# Tuning an antibody Fv against Hfq

The target is the RNA chaperone Hfq from an Acidobacteriota bacterium: MSDEQDLQNAYLNRLRREGQRVAVWLVSGKRLVGRVKGHDRFTVLLDLGGSEQLIFKHAMAAISPYREREAPSASV

The starting Fv is: VH: DVQLKQSGPGLVQPSQSLSITCTVSGFSLLISGIHWVRQSPGKGLEWLGVITMFGTTVYNAAFISRLTISKDNSKSQVFFKMNSLQANDTGIYYCGRSKEYMEIAYWGQGTSVTVSS VL: DIQMTQTTSSLSASLGDRVTISCRASQDIDDFLNWYQQKPDGTVKLLIYYASYLQSGVPSRFSGSGSGTDYSLTISNLEQEDIATYFCQQTDEFPFTFGGGTKLEIK

Backbone model:
């Protein structure tokens, strides 16, 4: 299978390689925060910090990098 | 440069369907979702739904019975269709690019829709 | 649905002023709060995302703050081009609801 120009696959691979946390909104309304451990044509494997969850792509509403909010400075 | 250009009819007869095409450039629909939002005098800004990078849709429950969002990744187009329009559906309809916190980072120019009586 | 409340619907200020626009959520939204500017011609742009991050290309006189249920947009050194309506939006849970807007006018 020639998937070298598959932007979606490349995006998910970058998320996995970089190891940063991602936010995943499920179509059920639940939001998960974890790290991408792997993916294939139909699924994404998330590490939730002590457990893993295999999620079908059709059940995902969105997947994006997740940033921790920086603590407010003592400017008050 | 990221752009979202909207086309579609501005004047719609009651009970007819509204169709808007959002054509995107500067990014791929394979890695970004597209939100739809409308603005009306009676309800202000309302989030209507999103189509994901995977082609899955999530709709606002208030519109789910008459709203269909679809896309063609190869044409960089997202299609918005809403049925059974009434006068209170008059407003401005926007598409927008979803980014990492589901914020609408870039907005289309808007499609002004009038449902004539 | 999460209710987003902007208690001030209209605000009048002078050029050079510092103004603050408030937004309250009906439940904790974990900083998933965005601010948008809509100009009189209907064009909309993102100003602030994830409560306090400045969108690229937005002047640094705009800033966001808050947490939990209470959030604010601050505009320092108000300029003529800041005449607009400002909306908050939560993206913590579907549907992603907006506040009612705050129209900013220059005295």
């Amino acid at each position: 299978m020639s998937d070298e120009q598959d932007l979606q696959n490349a995006y998910l691979n970058r998320l996995r390689r970089e190891g940063q946390r991602v936010a995943v909104w499920l179509v059920s309304g639940k939001r998960l925060v974890g790290r991408v451990k792997g993916h294939d044509r139909f699924t994404v494997l998330l590490d939730l910090g002590g457990s893993e969850q295999l999620i079908f792509k059709h059940a995902m509403a969105a997947i994006s990098p997740y940033r921790e909010r920086e603590a407010p400075s003592a400017s008050v | 440069d990221v752009q979202l250009k909207q086309s579609g009819p501005g004047l719609v007869q009651p009970s007819q369907s509204l169709s808007i095409t959002c054509t995107v450039s500067g990014f791929s629909l394979l890695i970004s979702g597209i939100h739809w939002v409308r603005q009306s005098p009676g309800k202000g800004l309302e989030w209507l739904g999103v189509i994901t990078m995977f082609g899955t849709t999530v709709y606002n429950a208030a519109f789910i019975s008459r709203l269909t969002i679809s896309k063609d990744n190869s044409k960089s187009q997202v299609f918005f269709k809403m049925n059974s329009l009434q006068a209170n559906d008059t407003g401005i309809y926007y598409c927008g690019r979803s980014k990492e916190y589901m914020e609408i980072a870039y907005w289309g120019q808007g499609t002004s829709v009038t449902v004539s009586s | 649905d999460i209710q987003m409340t902007q208690t001030t619907s209209s605000l009048s200020a002078s050029l050079g002023d510092r103004v603050t626009i408030s937004c309250r959520a009906s439940q904790d939204i974990d900083d998933f709060l965005n601010w948008y500017q809509q100009k009189p011609d209907g064009t909309v742009k993102l100003l602030i995302y994830y409560a306090s991050y400045l969108q690229s290309g937005v002047p640094s006189r705009f800033s966001g703050s808050g947490s939990g249920t209470d959030y604010s947009l601050t505009i320092s050194n108000l300029e003529q081009e800041d005449i607009a309506t400002y909306f908050c939006q939560q993206t913590d849970e579907f549907p992603f609801t907006f506040g009612g807007g705050t129209k900013l006018e220059i005295k």

The site spans a helix bearing Leu7, Gln8 and Tyr11, strand and loop residues from Trp25 to Arg31, and the stretch from Lys57 to Arg69. Binder residues are prefixed H: or L:, target residues are unprefixed, and each chain is numbered sequentially. All structures and binding effects here are computed, not measured. Each variant is compared with the parent sequence, the best design so far.

## 1. H:S28T

H:Ser28 in CDR-H1 only grazes Leu7. Swapping in threonine is predicted to leave an equally good binder. It makes no steady target contact, so this position probably contributes little.

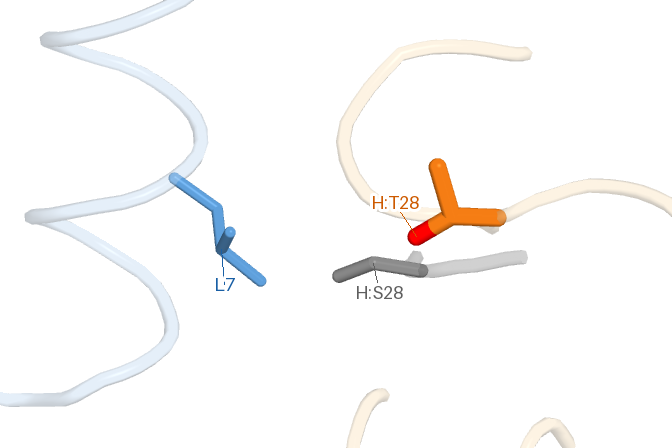
H:S28T beside Leu7, with the old side chain gray, the new one orange and target residues blue. Only one of the repeated predictions is pictured each time, with dashes for its possible hydrogen bonds; a bond that most other predictions lack is treated as absent in the text.

## 2. H:K99G

H:Lys99 in CDR-H3 has no steady target contact. The predicted effect of glycine is much stronger binding, and it joins the parent sequence. Glycine touches nothing either, but H:Glu100 now packs against Ser64 and Pro65, although L:Tyr49 loses its hydrogen bond to Arg67. Perhaps the loop settles better without a long, positive side chain.

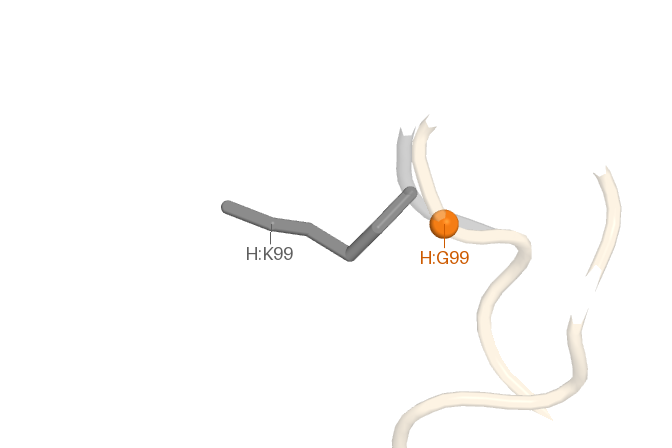
H:K99G, with no target residue close enough to draw.

## 3. H:L30I

H:Leu30 in CDR-H1 rests on Glu4, Leu7 and Gln8, with a backbone hydrogen bond to Gln8. Judged against the parent sequence, isoleucine confers greatly diminished predicted binding. The Gln8 contacts disappear, and H:Ile31 leaves Tyr11. Branching next to the backbone may suit this loop poorly.

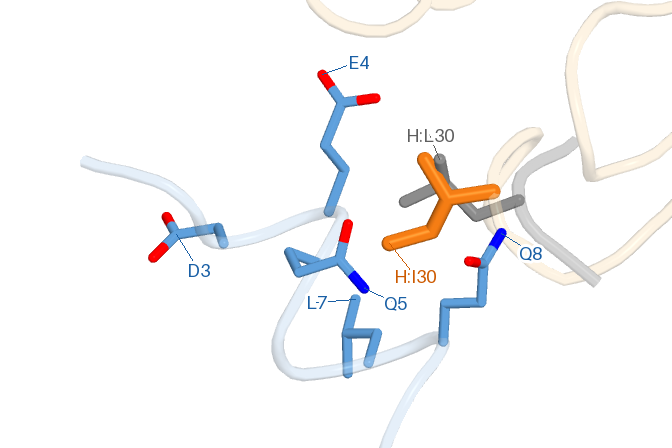
H:L30I beside Glu4, Leu7 and Gln8.

## 4. H:L30P

Proline replaces the same helix-facing leucine. This variant is expected to be about as able to bind. It keeps the Gln8 hydrogen bond and packing on Glu4 and Leu7, while H:Ile31 picks up Leu7 and Gln8, possibly compensating for the smaller side chain.

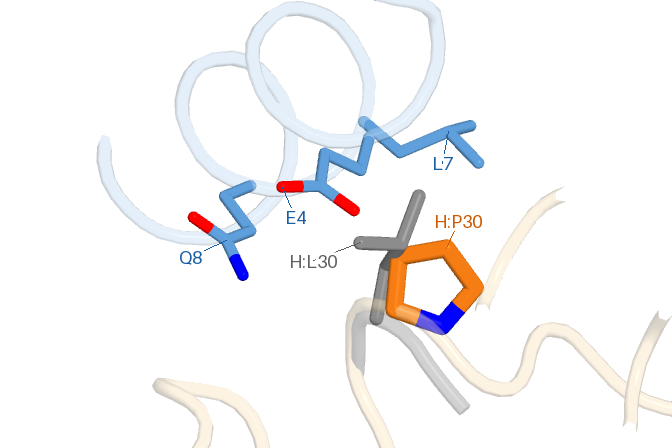
H:L30P beside Glu4, Leu7 and Gln8.

## 5. H:E100D

H:Glu100 in CDR-H3 lies against Ser64 and Pro65, with a backbone hydrogen bond to Ser64. Swapping in aspartate gives a stronger predicted binder, which becomes the parent sequence. It keeps the Ser64 contacts and releases Pro65. The shorter acid may fit more easily, but no added contact explains the gain.

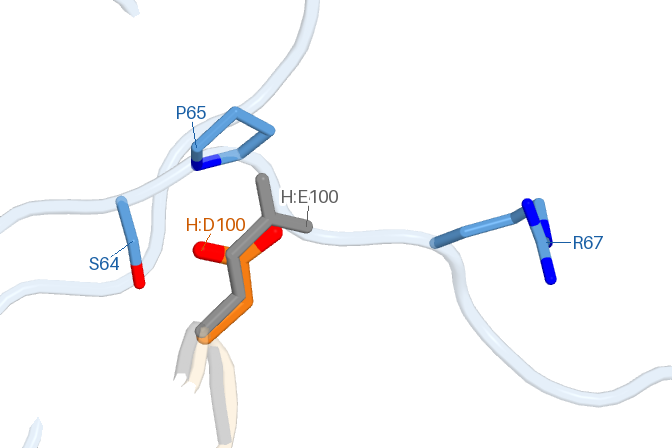
H:E100D with Ser64, Pro65 and Arg67.

## 6. H:T56S and L:F94L

H:Thr56 in CDR-H2 hydrogen-bonds to the His58 backbone, and L:Phe94 in CDR-L3 covers Gly29. The predicted effect of shrinking both is weaker binding. Both contacts survive, so they explain neither the loss nor which mutation causes it.

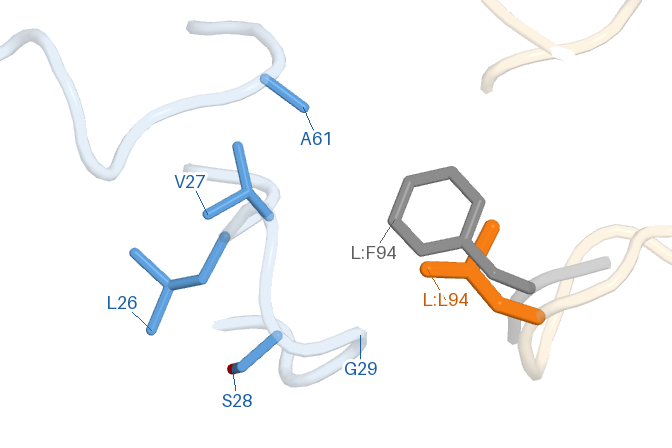
L:F94L near Val27, Ser28 and Gly29.

## 7. H:Y101M, L:F32I, L:Y50L and L:F94V

H:Tyr101 meets Tyr66 and the Arg67 backbone, while L:Phe32 in CDR-L1 sits on Trp25 and Arg31. L:Tyr50 in CDR-L2 engages Tyr66, Glu68 and Arg69, and L:Phe94 covers Gly29. Together, the replacements confer sharply diminished predicted binding.

H:Met101 shifts to Trp25, L:Ile32 retains only Arg31, L:Leu50 loses steady contact, and L:Val94 stays on Gly29. Removing broad rings and tyrosine hydroxyls probably loosens the interface, though no single mutation can be blamed.

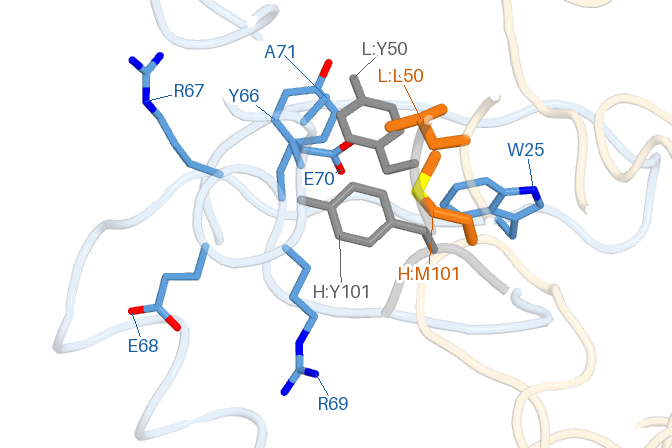
L:Y50L and H:Y101M with Trp25, Tyr66, Arg67 and Arg69.

## 8. H:L30A, H:G99E, H:D100G and L:T91I

H:Leu30 contacts the helix, H:Gly99 has no steady partner, H:Asp100 holds Ser64, and L:Thr91 in CDR-L3 brushes Trp25 and Arg31. This variant is predicted to be less able to bind. H:Gly100 and L:Ile91 engage Trp25 and H:Glu99 grazes Arg67, but H:Ala30 gives up Leu7. Elsewhere, H:Phe54 leaves Ile63, and the L:Asp30–Arg31 salt bridge and L:Tyr50–Tyr66 hydrogen bond break. These scattered losses may outweigh the gains.

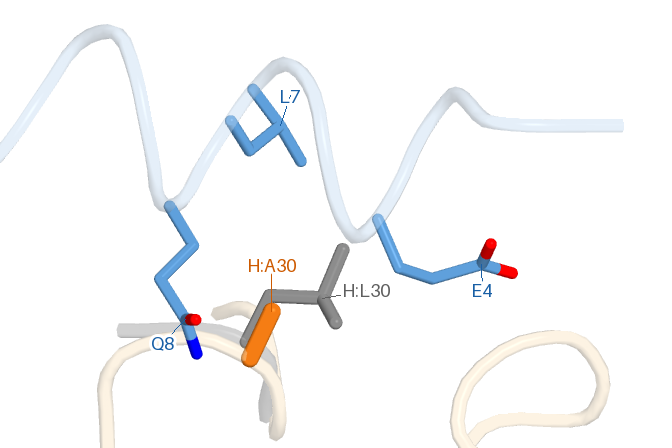
H:L30A beside Glu4, Leu7 and Gln8.

## 9. L:F94L

Here L:Phe94, over Gly29, changes alone. Swapping in leucine is expected to leave a weaker binder. Leucine keeps Gly29 and even reaches Val27, so lost contacts are not the explanation. A flat ring may cover glycine's exposed backbone better in this setting.

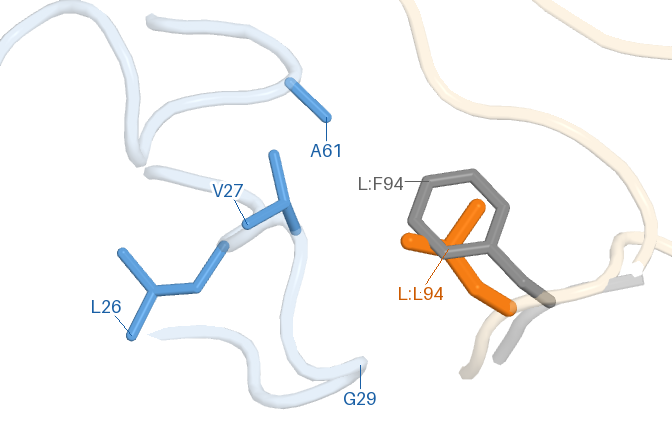
L:F94L near Val27 and Gly29.

## 10. H:L30I

This mutation returns with H:Asp100 in place, where H:Leu30 touches Glu4 and Leu7 and hydrogen-bonds to Gln8. The computed effect is weaker binding. Isoleucine keeps all those contacts this time, so the broken hydrogen bond in variant 3 cannot be the whole story. Its shape remains a plausible cause.

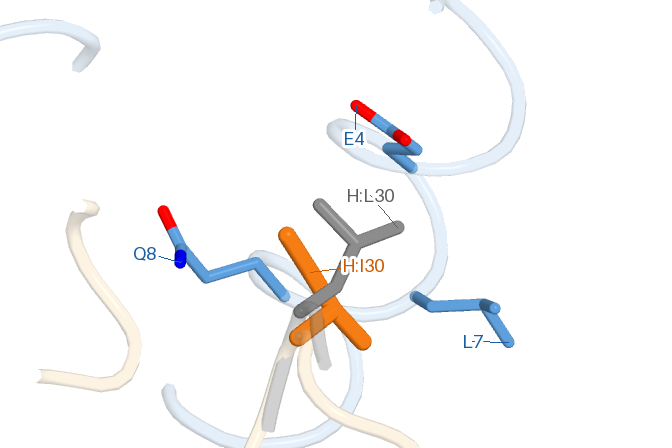
H:L30I with Glu4, Leu7 and Gln8.

## 11. L:Y53R and L:D92F

L:Tyr53 in CDR-L2 hydrogen-bonds to Arg67 and packs against it and Arg69. L:Asp92 in CDR-L3 forms a salt bridge with Arg31. Judged against the parent sequence, the pair confers no real change in predicted binding. L:Arg53 holds the Arg67 backbone despite the like charges, and L:Phe92 trades the salt bridge for packing. The retained backbone hydrogen bonds may matter more than charge.

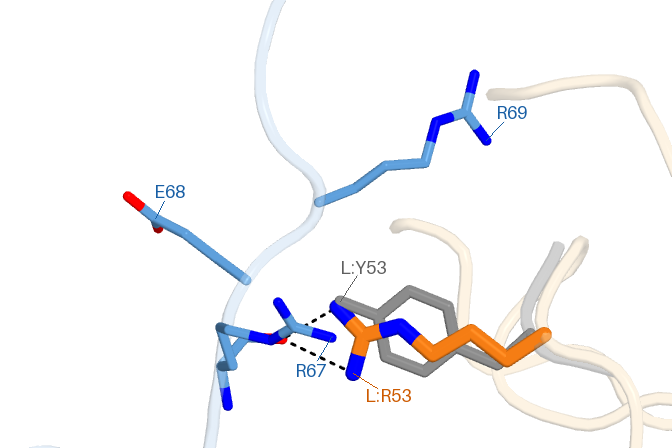
L:Y53R with Arg67, Glu68 and Arg69.

## 12. L:S52F

L:Ser52 in CDR-L2 hydrogen-bonds to Arg69. The phenylalanine variant is expected to bind about as well. Its ring lies against Arg69 while L:Tyr53 loses that contact, apparently an even trade.

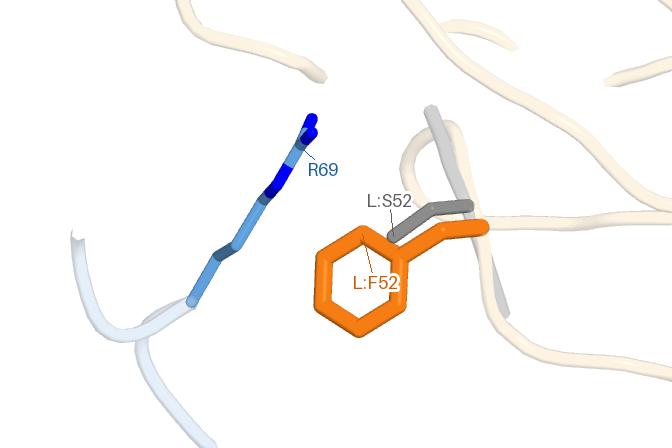
L:S52F beside Arg69.

## 13. H:I31L and H:S98N

H:Ile31 in CDR-H1 packs against Tyr11, and H:Ser98 in CDR-H3 has no steady partner. Swapping in both mutations gives a stronger predicted binder, the new parent sequence. H:Leu31 spans Leu7 and Tyr11, while H:Asn98 just brushes Ala62. Fuller hydrophobic coverage of the helix is a plausible reason, but neither mutation is tested alone.

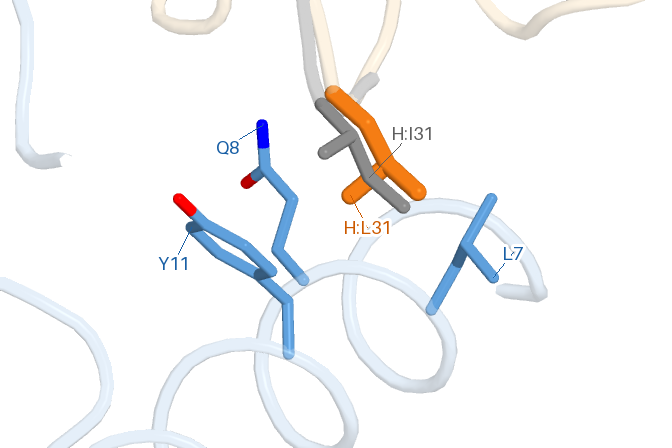
H:I31L with Leu7, Gln8 and Tyr11.

## 14. L:D92S

L:Asp92 holds Arg31 through a salt bridge and a backbone hydrogen bond. The predicted effect of serine is neither stronger nor weaker binding. Only the hydrogen bond remains, as with phenylalanine, suggesting that this salt bridge is dispensable.

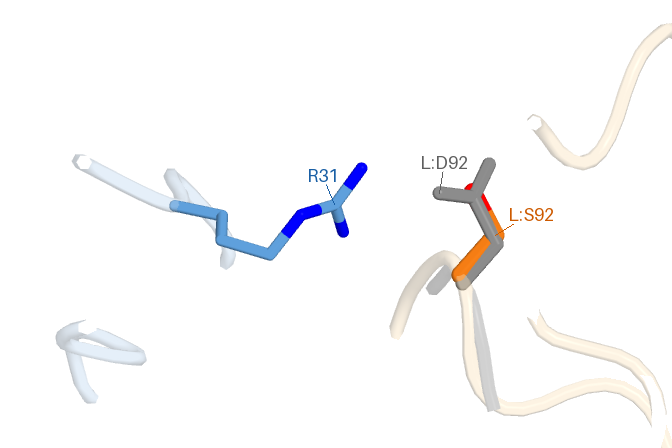
L:D92S beside Arg31.

## 15. L:Y50N

L:Tyr50 hydrogen-bonds to Tyr66 and packs against Tyr66, Glu68 and Arg69. Judged against the parent sequence, asparagine confers diminished predicted binding. It merely skims Arg69, which also loses L:Ala51 and L:Gly66. Like leucine earlier, it probably lacks the reach and surface to hold this loop.

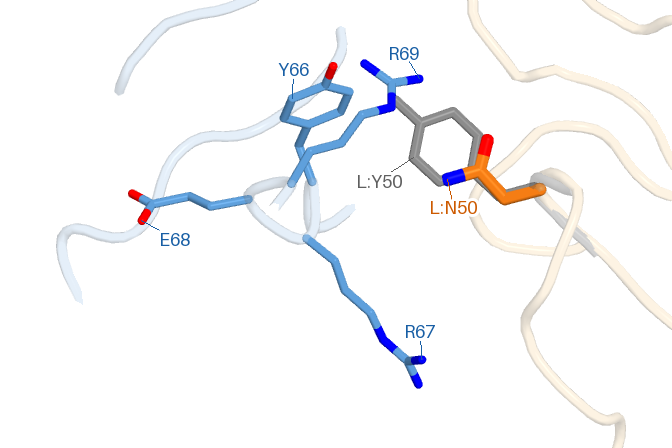
L:Y50N with Tyr66, Glu68 and Arg69.

## 16. H:T52S, H:T56S, L:Y53R and L:F94L

In CDR-H2, H:Thr52 rests on Ala61 and H:Thr56 hydrogen-bonds to the His58 backbone. L:Tyr53 contacts Arg67 and Arg69, and L:Phe94 covers Gly29. This variant is predicted to be better able to bind and becomes the parent sequence.

Both serines hydrogen-bond to the Met60 backbone, L:Arg53 bonds to the backbones of Arg67 and Glu68, and L:Leu94 stays on Gly29. The added bonds may outweigh the loss of the L:Asp30–Arg31 and L:Ser52–Arg69 links. H:T52S is the only mutation not tried earlier, but the gain may need the combination, and L:F94L may still carry a cost.

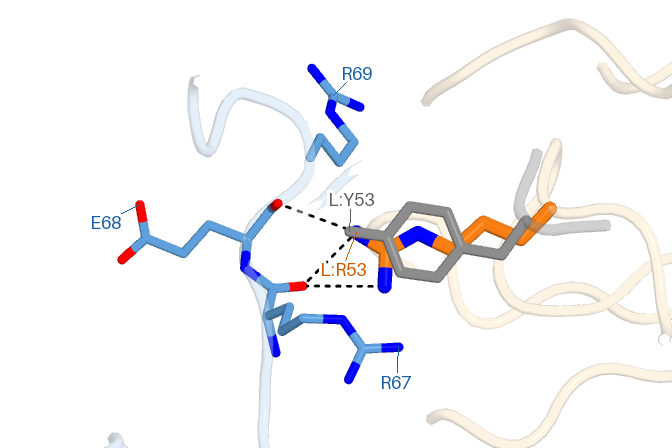
L:Y53R alongside Arg67, Glu68 and Arg69.

## 17. H:L30A, H:M53I, L:D31G and L:F96A

H:Leu30 and, in CDR-H2, H:Met53 pack against the helix. L:Asp31 in CDR-L1 forms a salt bridge with Arg69, and L:Phe96 in CDR-L3 has no steady target contact. Swapping in all four is expected to leave an equally good binder, so the parent sequence stands. Helix packing thins and the salt bridge goes, but both backbone hydrogen bonds to Gln8 persist. New contacts from H:Asn73 to Glu4 and H:Met102 to Ala62 may compensate.

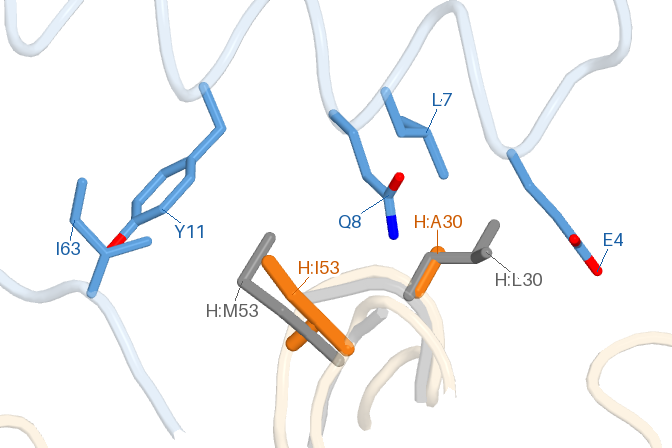
H:L30A and H:M53I with Leu7, Gln8 and Tyr11.

## What Hfq wants from a binder

Variant 16 is the best overall, with a confidently modelled interface and far better predicted binding than the start. It carries H:I31L, H:T52S, H:T56S, H:S98N, H:K99G, H:E100D, L:Y53R and L:F94L.

Its sequence is: VH: DVQLKQSGPGLVQPSQSLSITCTVSGFSLLLSGIHWVRQSPGKGLEWLGVISMFGSTVYNAAFISRLTISKDNSKSQVFFKMNSLQANDTGIYYCGRNGDYMEIAYWGQGTSVTVSS VL: DIQMTQTTSSLSASLGDRVTISCRASQDIDDFLNWYQQKPDGTVKLLIYYASRLQSGVPSRFSGSGSGTDYSLTISNLEQEDIATYFCQQTDELPFTFGGGTKLEIK

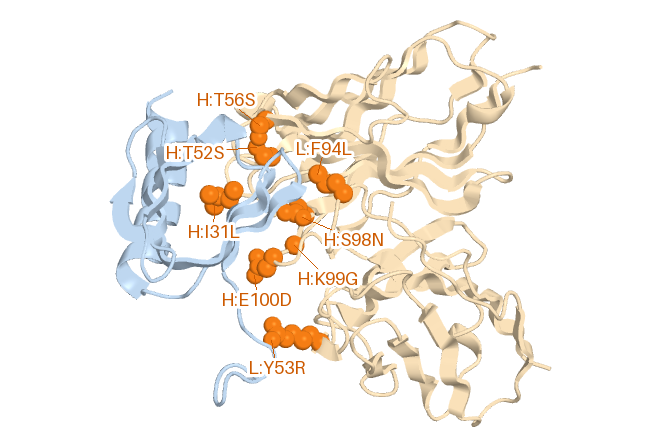
The final complex, with Hfq pale blue, the binder pale orange and side chains that differ from the start as orange spheres.

The predictions favor hydrophobic coverage of the helix by H:Leu30, H:Leu31 and H:Met53, with backbone hydrogen bonds to Gln8 and H:Phe54 reaching across to Met60 and Ile63. In CDR-H3 they favor glycine at H:99, the largest single gain, and a short acid at H:100. Serines at H:52 and H:56 with arginine at L:53 supply hydrogen bonds to target backbone, though they are supported only as part of a combination.

They also favor aromatic rings: L:Tyr50 most clearly, with H:Tyr101, on the Tyr66–Arg69 loop, and L:Phe32 on Trp25 and Arg31. H:28, L:52 and L:92 look tolerant. The changes to avoid are isoleucine at H:30, shrinking L:Tyr50, L:F94L on its own, and removing several aromatics at once.